# Designing an antibody Fv against an acyl carrier protein

The target is an acyl carrier protein from Micromonospora.

Target sequence: MDFENTKSVVMDIAKGLDIDVTKITESGDRFDDLDVDSLTVMDLISRVEVAFGIELPDSALNSIESVSGLVDYVAEATA

Starting design: VH: QVQLQQSGAELMKPGASVKISCKATGYTSTSNAYAWVKQRPGHGLEWIGEIYTRSGYLNYNEKFKGKATFTADTSSNTAYMQLSSLTSEDSAVYYCARLEGGGYQKLYWGQGTTLTVSS VL: DIQMTQTTSSLSASLGDRVTISCRASQDVYNLLNWYQQKPDGTVKLLIYYANKLQSGVPSRFSGSGSGTDYSLTISNLEQEDIATYFCQQFRKLPLTFGGGTKLEIK

Each chain is numbered sequentially. Binder residues carry VH or VL, and all others are the target's. Every structure and change in binding here is computed, not measured.

At the start, VH Y52 and VH Y57 rest on A51, VL L94 on V50, and VL Y30, VL L32 and VL Y50 on the patch formed by L39, M42 and D43. Salt bridges join VH R54 to D12, VL R92 to E49 and VL K93 to E55. Each step mutates the working design, the best so far.

## Step 1: VH Y57Q + VL F91Y

Problem: If we make these mutations, do we lose predicted affinity?

Solution: Yes, it falls. VH Y57 in CDR-H2 covers A51 and F52 and hydrogen-bonds to the G53 backbone, while VL F91 grazes D43 and S46. The variant cannot be placed reliably, so the cause is unclear.

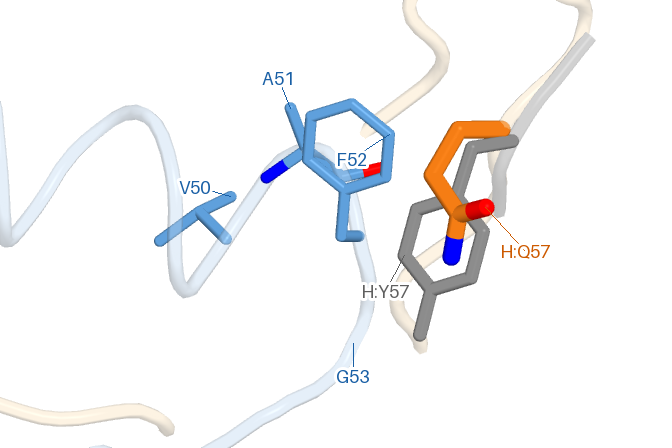
VH Y57Q near V50, A51, F52 and G53, overlaid on the earlier pose, with the old side chain gray, the new orange and target residues blue. Throughout, dashed lines are the polar contacts of just the one model drawn; the text counts only contacts that most of the models share.

## Step 2: VH S31G + VH Y52I + VL L94F

Problem: Would this variant hurt the binder's modelled grip?

Solution: Yes, it would weaken it. No dependable pose emerges. VH S31 only brushes D12, so likelier causes are losing the VH Y52 ring on A51 or crowding V50 with phenylalanine.

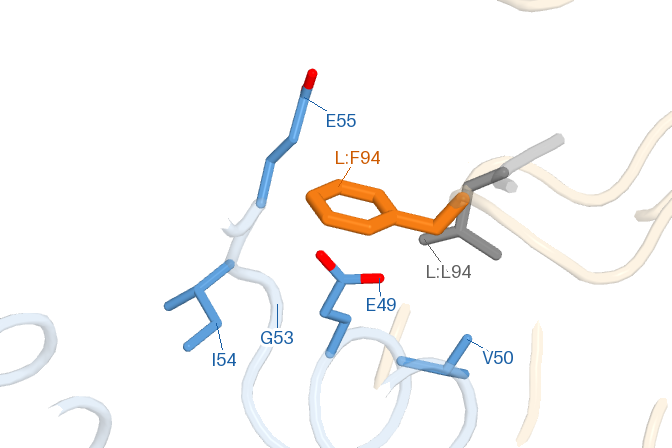
VL L94F near E49, V50, G53, I54 and E55.

## Step 3: VH G102Q + VH K106H + VL N31M

Problem: Describe how this variant binds compared with the working design.

Solution: It is predicted to bind about as well, and is not adopted. VH Q102 skims G16, L17 and R47, VH H106 makes no lasting contact, and VL M31 grazes L39 as asparagine does. VL F91 gains packing on D43, perhaps offsetting the lost links from VH R54 to D12 and VH Q105 to G16.

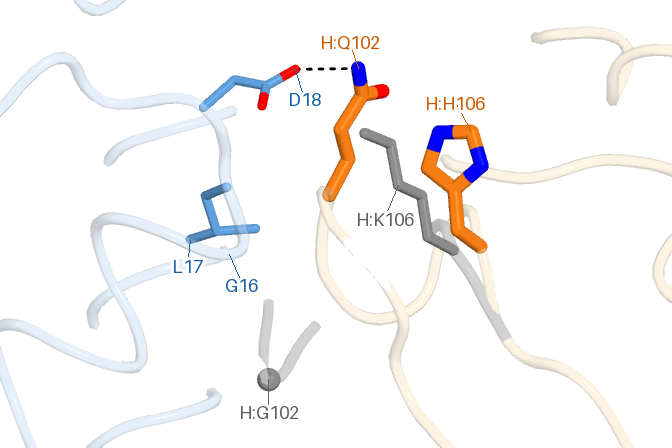
VH G102Q + VH K106H near G16, L17 and D18, with the old binder overlaid on the new pose.

## Step 4: VH E50T + VH Y104M

Problem: Do these mutations cost us predicted affinity?

Solution: Yes, it drops. VH E50 lightly touches V50, and VH Y104 lightly touches R47. The variant's placement is uncertain, but an acid and an aromatic ring both suit arginine, so removing them may matter.

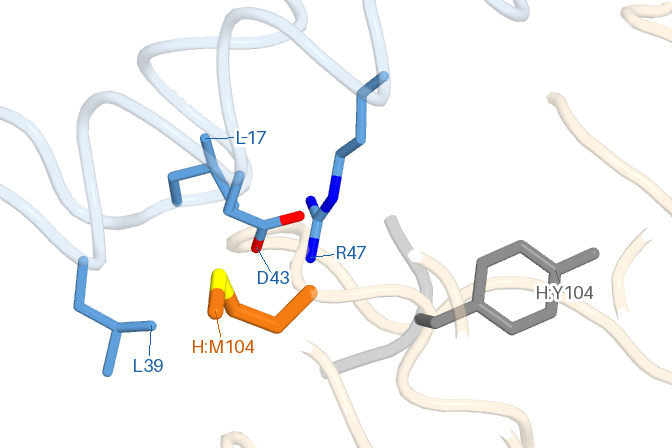
VH Y104M near L17, L39, D43 and R47, overlaid on the earlier pose.

## Step 5: VH Y57I + VL L96F

Problem: Would this pair loosen the predicted grip?

Solution: No, it would improve it, and this becomes the working design. VH I57 gives up tyrosine's contacts with A51, F52 and G53, and VH N59 loses its hydrogen bond to V50. In CDR-L3, VL F96 just reaches R47 and V50, which leucine does not. These contacts hardly explain the gain.

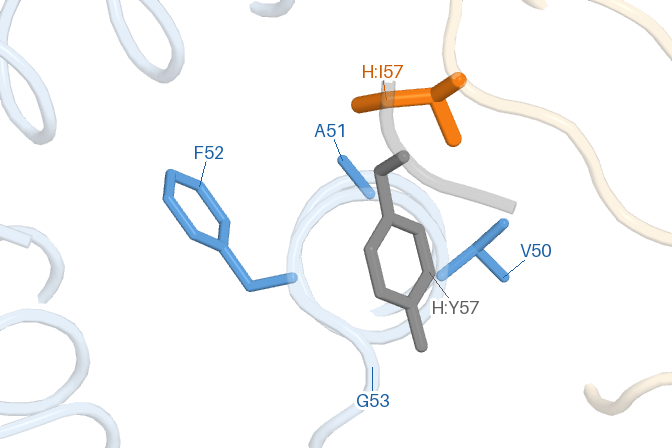
VH Y57I near V50, A51, F52 and G53.

## Step 6: VH S31N + VH S55T + VH G101L

Problem: How does this variant compare with the working design?

Solution: It is predicted to bind far more weakly. Neither serine has a lasting contact, and VH G101 in CDR-H3 only brushes G16. With no trustworthy pose, the loss goes unexplained.

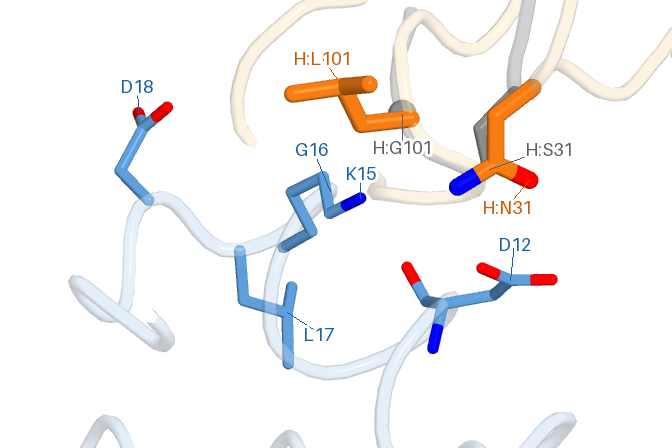
VH G101L + VH S31N near D12, K15, G16, L17 and D18, overlaid on the earlier pose.

## Step 7: VH R54D + VH G103L + VL K93G

Problem: If we make these mutations, does predicted affinity suffer?

Solution: Yes, it falls sharply, with no reliable pose. VH R54 has no stable contact by now, and VH G103 grazes L17. Removing the VL K93 salt bridge to E55 and adding an acid may both be costly against this acidic target.

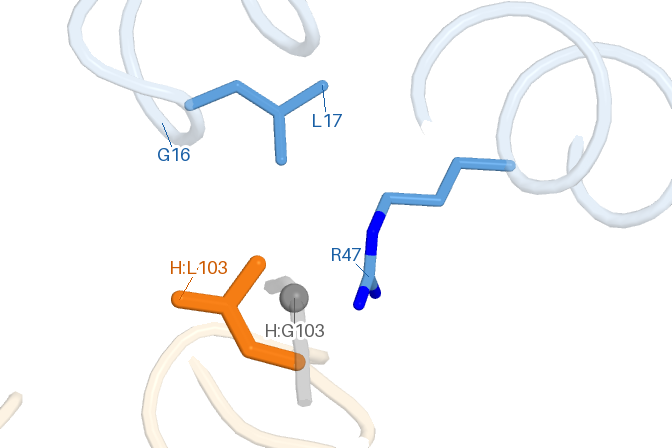
VH G103L near G16, L17 and R47.

## Step 8: VH T28I + VH A33F

Problem: Would these CDR-H1 mutations hurt the grip?

Solution: No, predicted binding holds about steady, and the working design stays. VH I28, like threonine, makes no lasting contact. VH F33 packs on R47, V50 and A51, beyond alanine's reach. However, VH Y52 and the VH G102 backbone lose hydrogen bonds to R47, possibly cancelling the benefit.

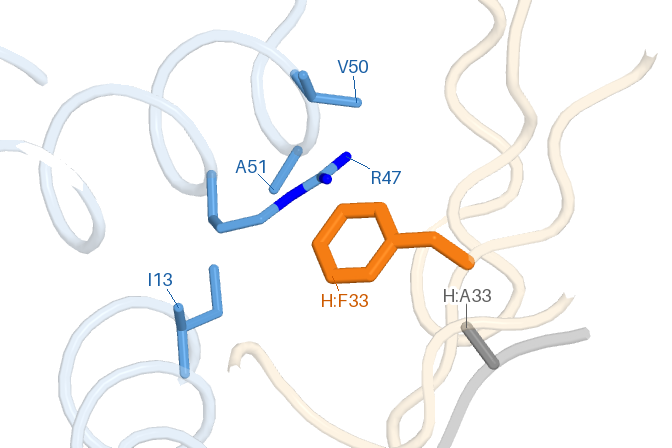
VH A33F near I13, R47, V50 and A51.

## Step 9: VH G102D + VL Y30M + VL F91L

Problem: Describe this variant's binding relative to the working design.

Solution: It is predicted to be much weaker, and its pose is unresolved. Aspartate may strain the loop where the VH G102 backbone bonds to R47. The variant also loses rings at VL Y30, which rests on M42, and VL F91, near D43 and S46.

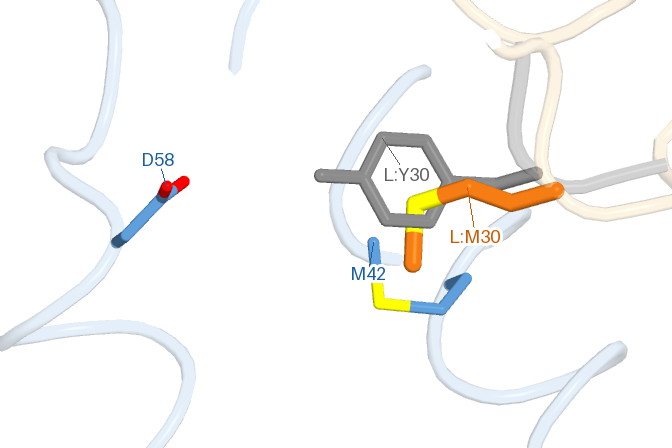
VL Y30M near M42 and D58.

## Step 10: VL R92K + VL K93Y + VL F96V

Problem: Do we lose predicted affinity with these CDR-L3 mutations?

Solution: Yes, a great deal, and no credible pose remains. VL R92 engages M42, S46 and E49, a network lysine may not reproduce. Tyrosine cannot replace the salt bridge to E55, and valine probably falls short of R47 and V50.

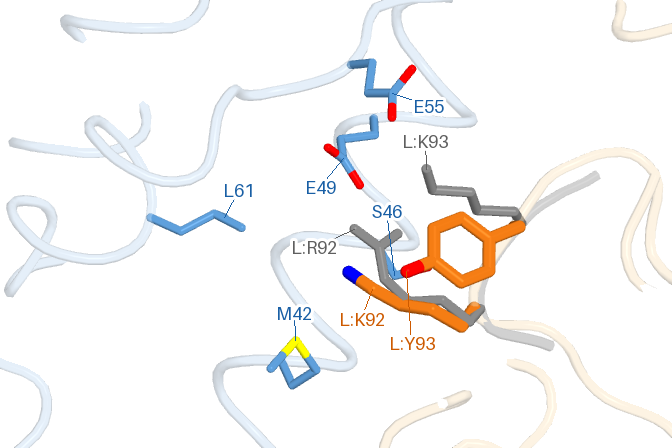
VL R92K + VL K93Y near M42, S46, E49, E55 and L61.

## Step 11: VH Y52W + VL Y50I

Problem: Would this pair weaken the modelled grip?

Solution: Yes, severely, leaving the placement uncertain. VH Y52 hydrogen-bonds to R47, while VL Y50 in CDR-L2 lies on L39 and hydrogen-bonds to D43. Both mutations remove a hydroxyl, which may contribute.

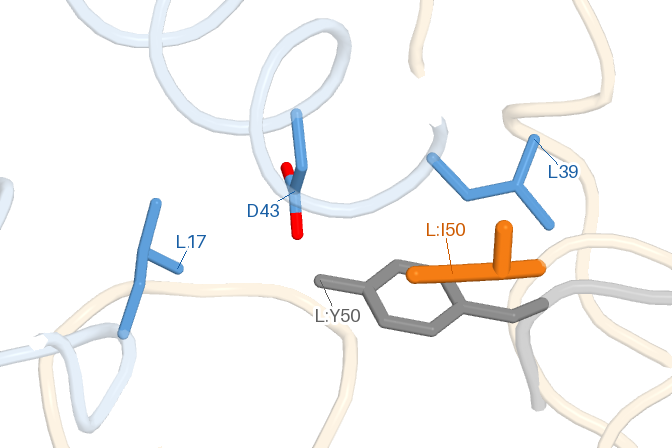
VL Y50I near L17, L39 and D43.

## Step 12: VH A33F + VH S55T + VH G101L

Problem: How does this combination bind compared with the working design?

Solution: It is predicted to bind more tightly, and is carried forward. The pose shifts. VH F33 covers R47, V50 and A51, VH L101 packs on D12, and VH T55 meets M1 and V9 and bonds to the A51 backbone. The same two hydrogen bonds to R47 go as in step 8. These mutations bring no gain in steps 6 and 8, with other partners, so they may depend on each other.

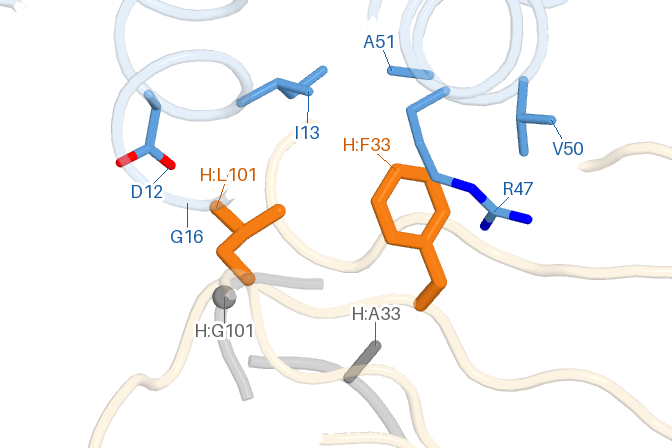
VH G101L + VH A33F near D12, I13, G16, R47, V50 and A51.

## Step 13: VH F33W + VH I57S + VL L94H

Problem: If we make these mutations, is predicted affinity lost?

Solution: Yes, it drops steeply. VH W33 keeps R47 and V50 but trades A51 for I13. VH S57 leaves F52 and bonds to the backbone of V50, A51 and G53. VL H94 replaces leucine against V50. Burying polar groups on this nonpolar patch may cost more than the new bonds repay.

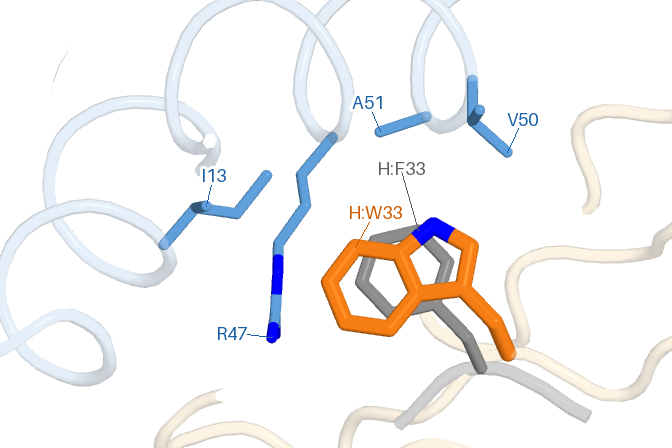
VH F33W near I13, R47, V50 and A51.

## Step 14: VH G103K + VL F91G + VL L94A

Problem: Would this variant hurt the predicted grip?

Solution: No, it would strengthen it, and it becomes the working design. The pose shifts, and none of the new residues holds a lasting contact. VL 91 loses a backbone bond to S46, VL 94 leaves V50, and VH 103 leaves G16 and L17. The contacts do not explain the gain, though smaller CDR-L3 residues may ease the fit and lysine may suit the target's negative charge.

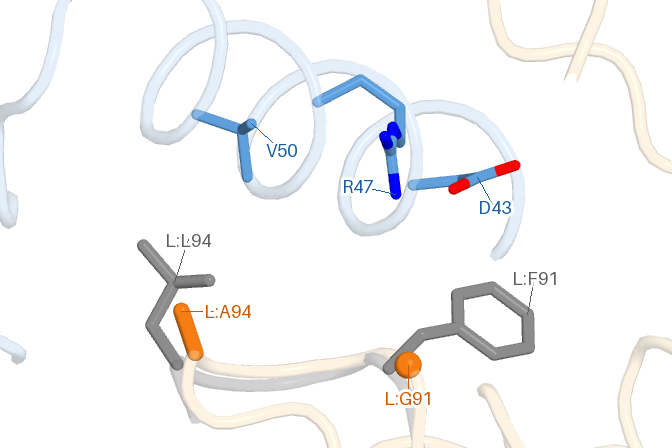
VL F91G + VL L94A near D43, R47 and V50.

## Step 15: VH I57N + VL Y50F + VL F96M

Problem: Describe how this variant binds next to the working design.

Solution: It is predicted to bind far more weakly. In a shifted pose, VH N57 bonds to the A51 backbone and VL F50 packs on L39 and D43, where their predecessors have no stable contact. VL M96 grazes V50, whereas phenylalanine grazes R47. Losing that ring may matter, but no mutation is tested alone.

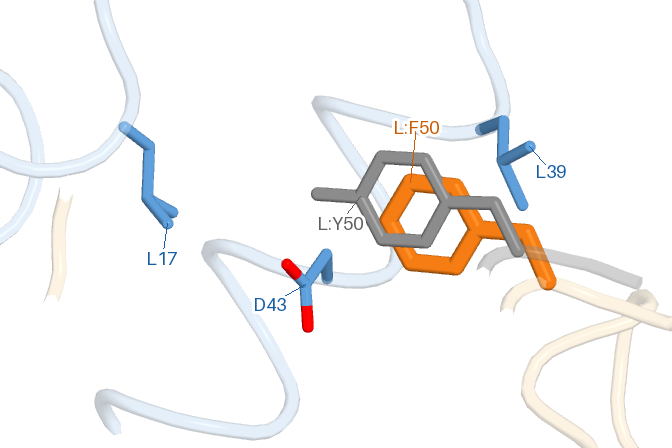
VL Y50F near L17, L39 and D43.

## Step 16: VH T55S + VL Y30W

Problem: Does this pair cost us predicted affinity?

Solution: Yes, heavily. Neither threonine nor serine at VH 55 holds the target in this pose. VL W30 in CDR-L1 packs on M42 and L61, where tyrosine has no lasting contact. That added packing does not account for the loss.

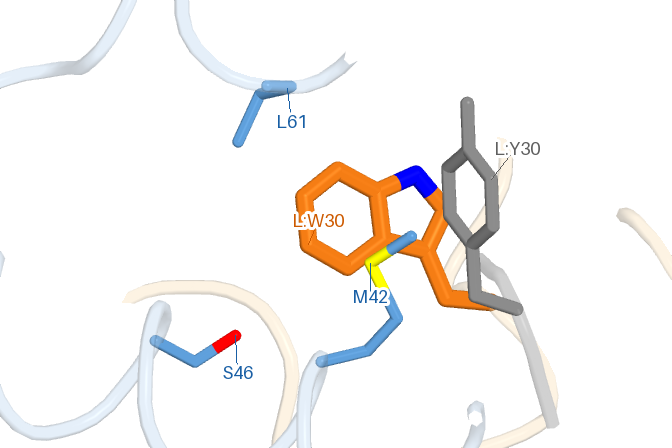
VL Y30W near M42, S46 and L61.

## What this target wants

The best design comes from step 14 and is predicted to bind far better than the start. It carries VH A33F + VH S55T + VH Y57I + VH G101L + VH G103K + VL F91G + VL L94A + VL L96F.

Final design: VH: QVQLQQSGAELMKPGASVKISCKATGYTSTSNFYAWVKQRPGHGLEWIGEIYTRTGILNYNEKFKGKATFTADTSSNTAYMQLSSLTSEDSAVYYCARLELGKYQKLYWGQGTTLTVSS VL: DIQMTQTTSSLSASLGDRVTISCRASQDVYNLLNWYQQKPDGTVKLLIYYANKLQSGVPSRFSGSGSGTDYSLTISNLEQEDIATYFCQQGRKAPFTFGGGTKLEIK

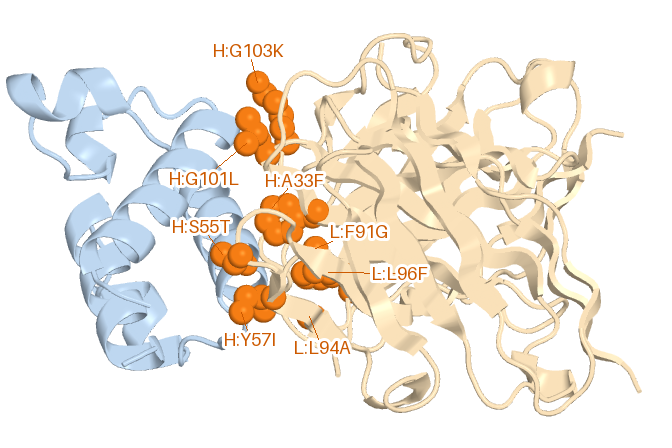
The final complex, with the target pale blue, the binder pale orange and mutated side chains as orange spheres.

The predictions favor a compact site on the helical residues R47 and V50. In the confidently modelled final interface, VH F33 packs on both and VH E50 forms a salt bridge with R47, so phenylalanine and an acid suit those positions. Around them, the predictions favor isoleucine at VH 57, threonine at VH 55, leucine at VH 101, lysine at VH 103, phenylalanine at VL 96, and small residues at VL 91 and VL 94.

They disfavor variants with polar residues at VH 57, rings at VL 94, new acids or added tryptophans, and those replacing VL K93 or the tyrosines at VH 52, VL 30 and VL 50. Every step combines mutations, so these preferences are inferences. Extra contacts alone do not ensure tighter predicted binding.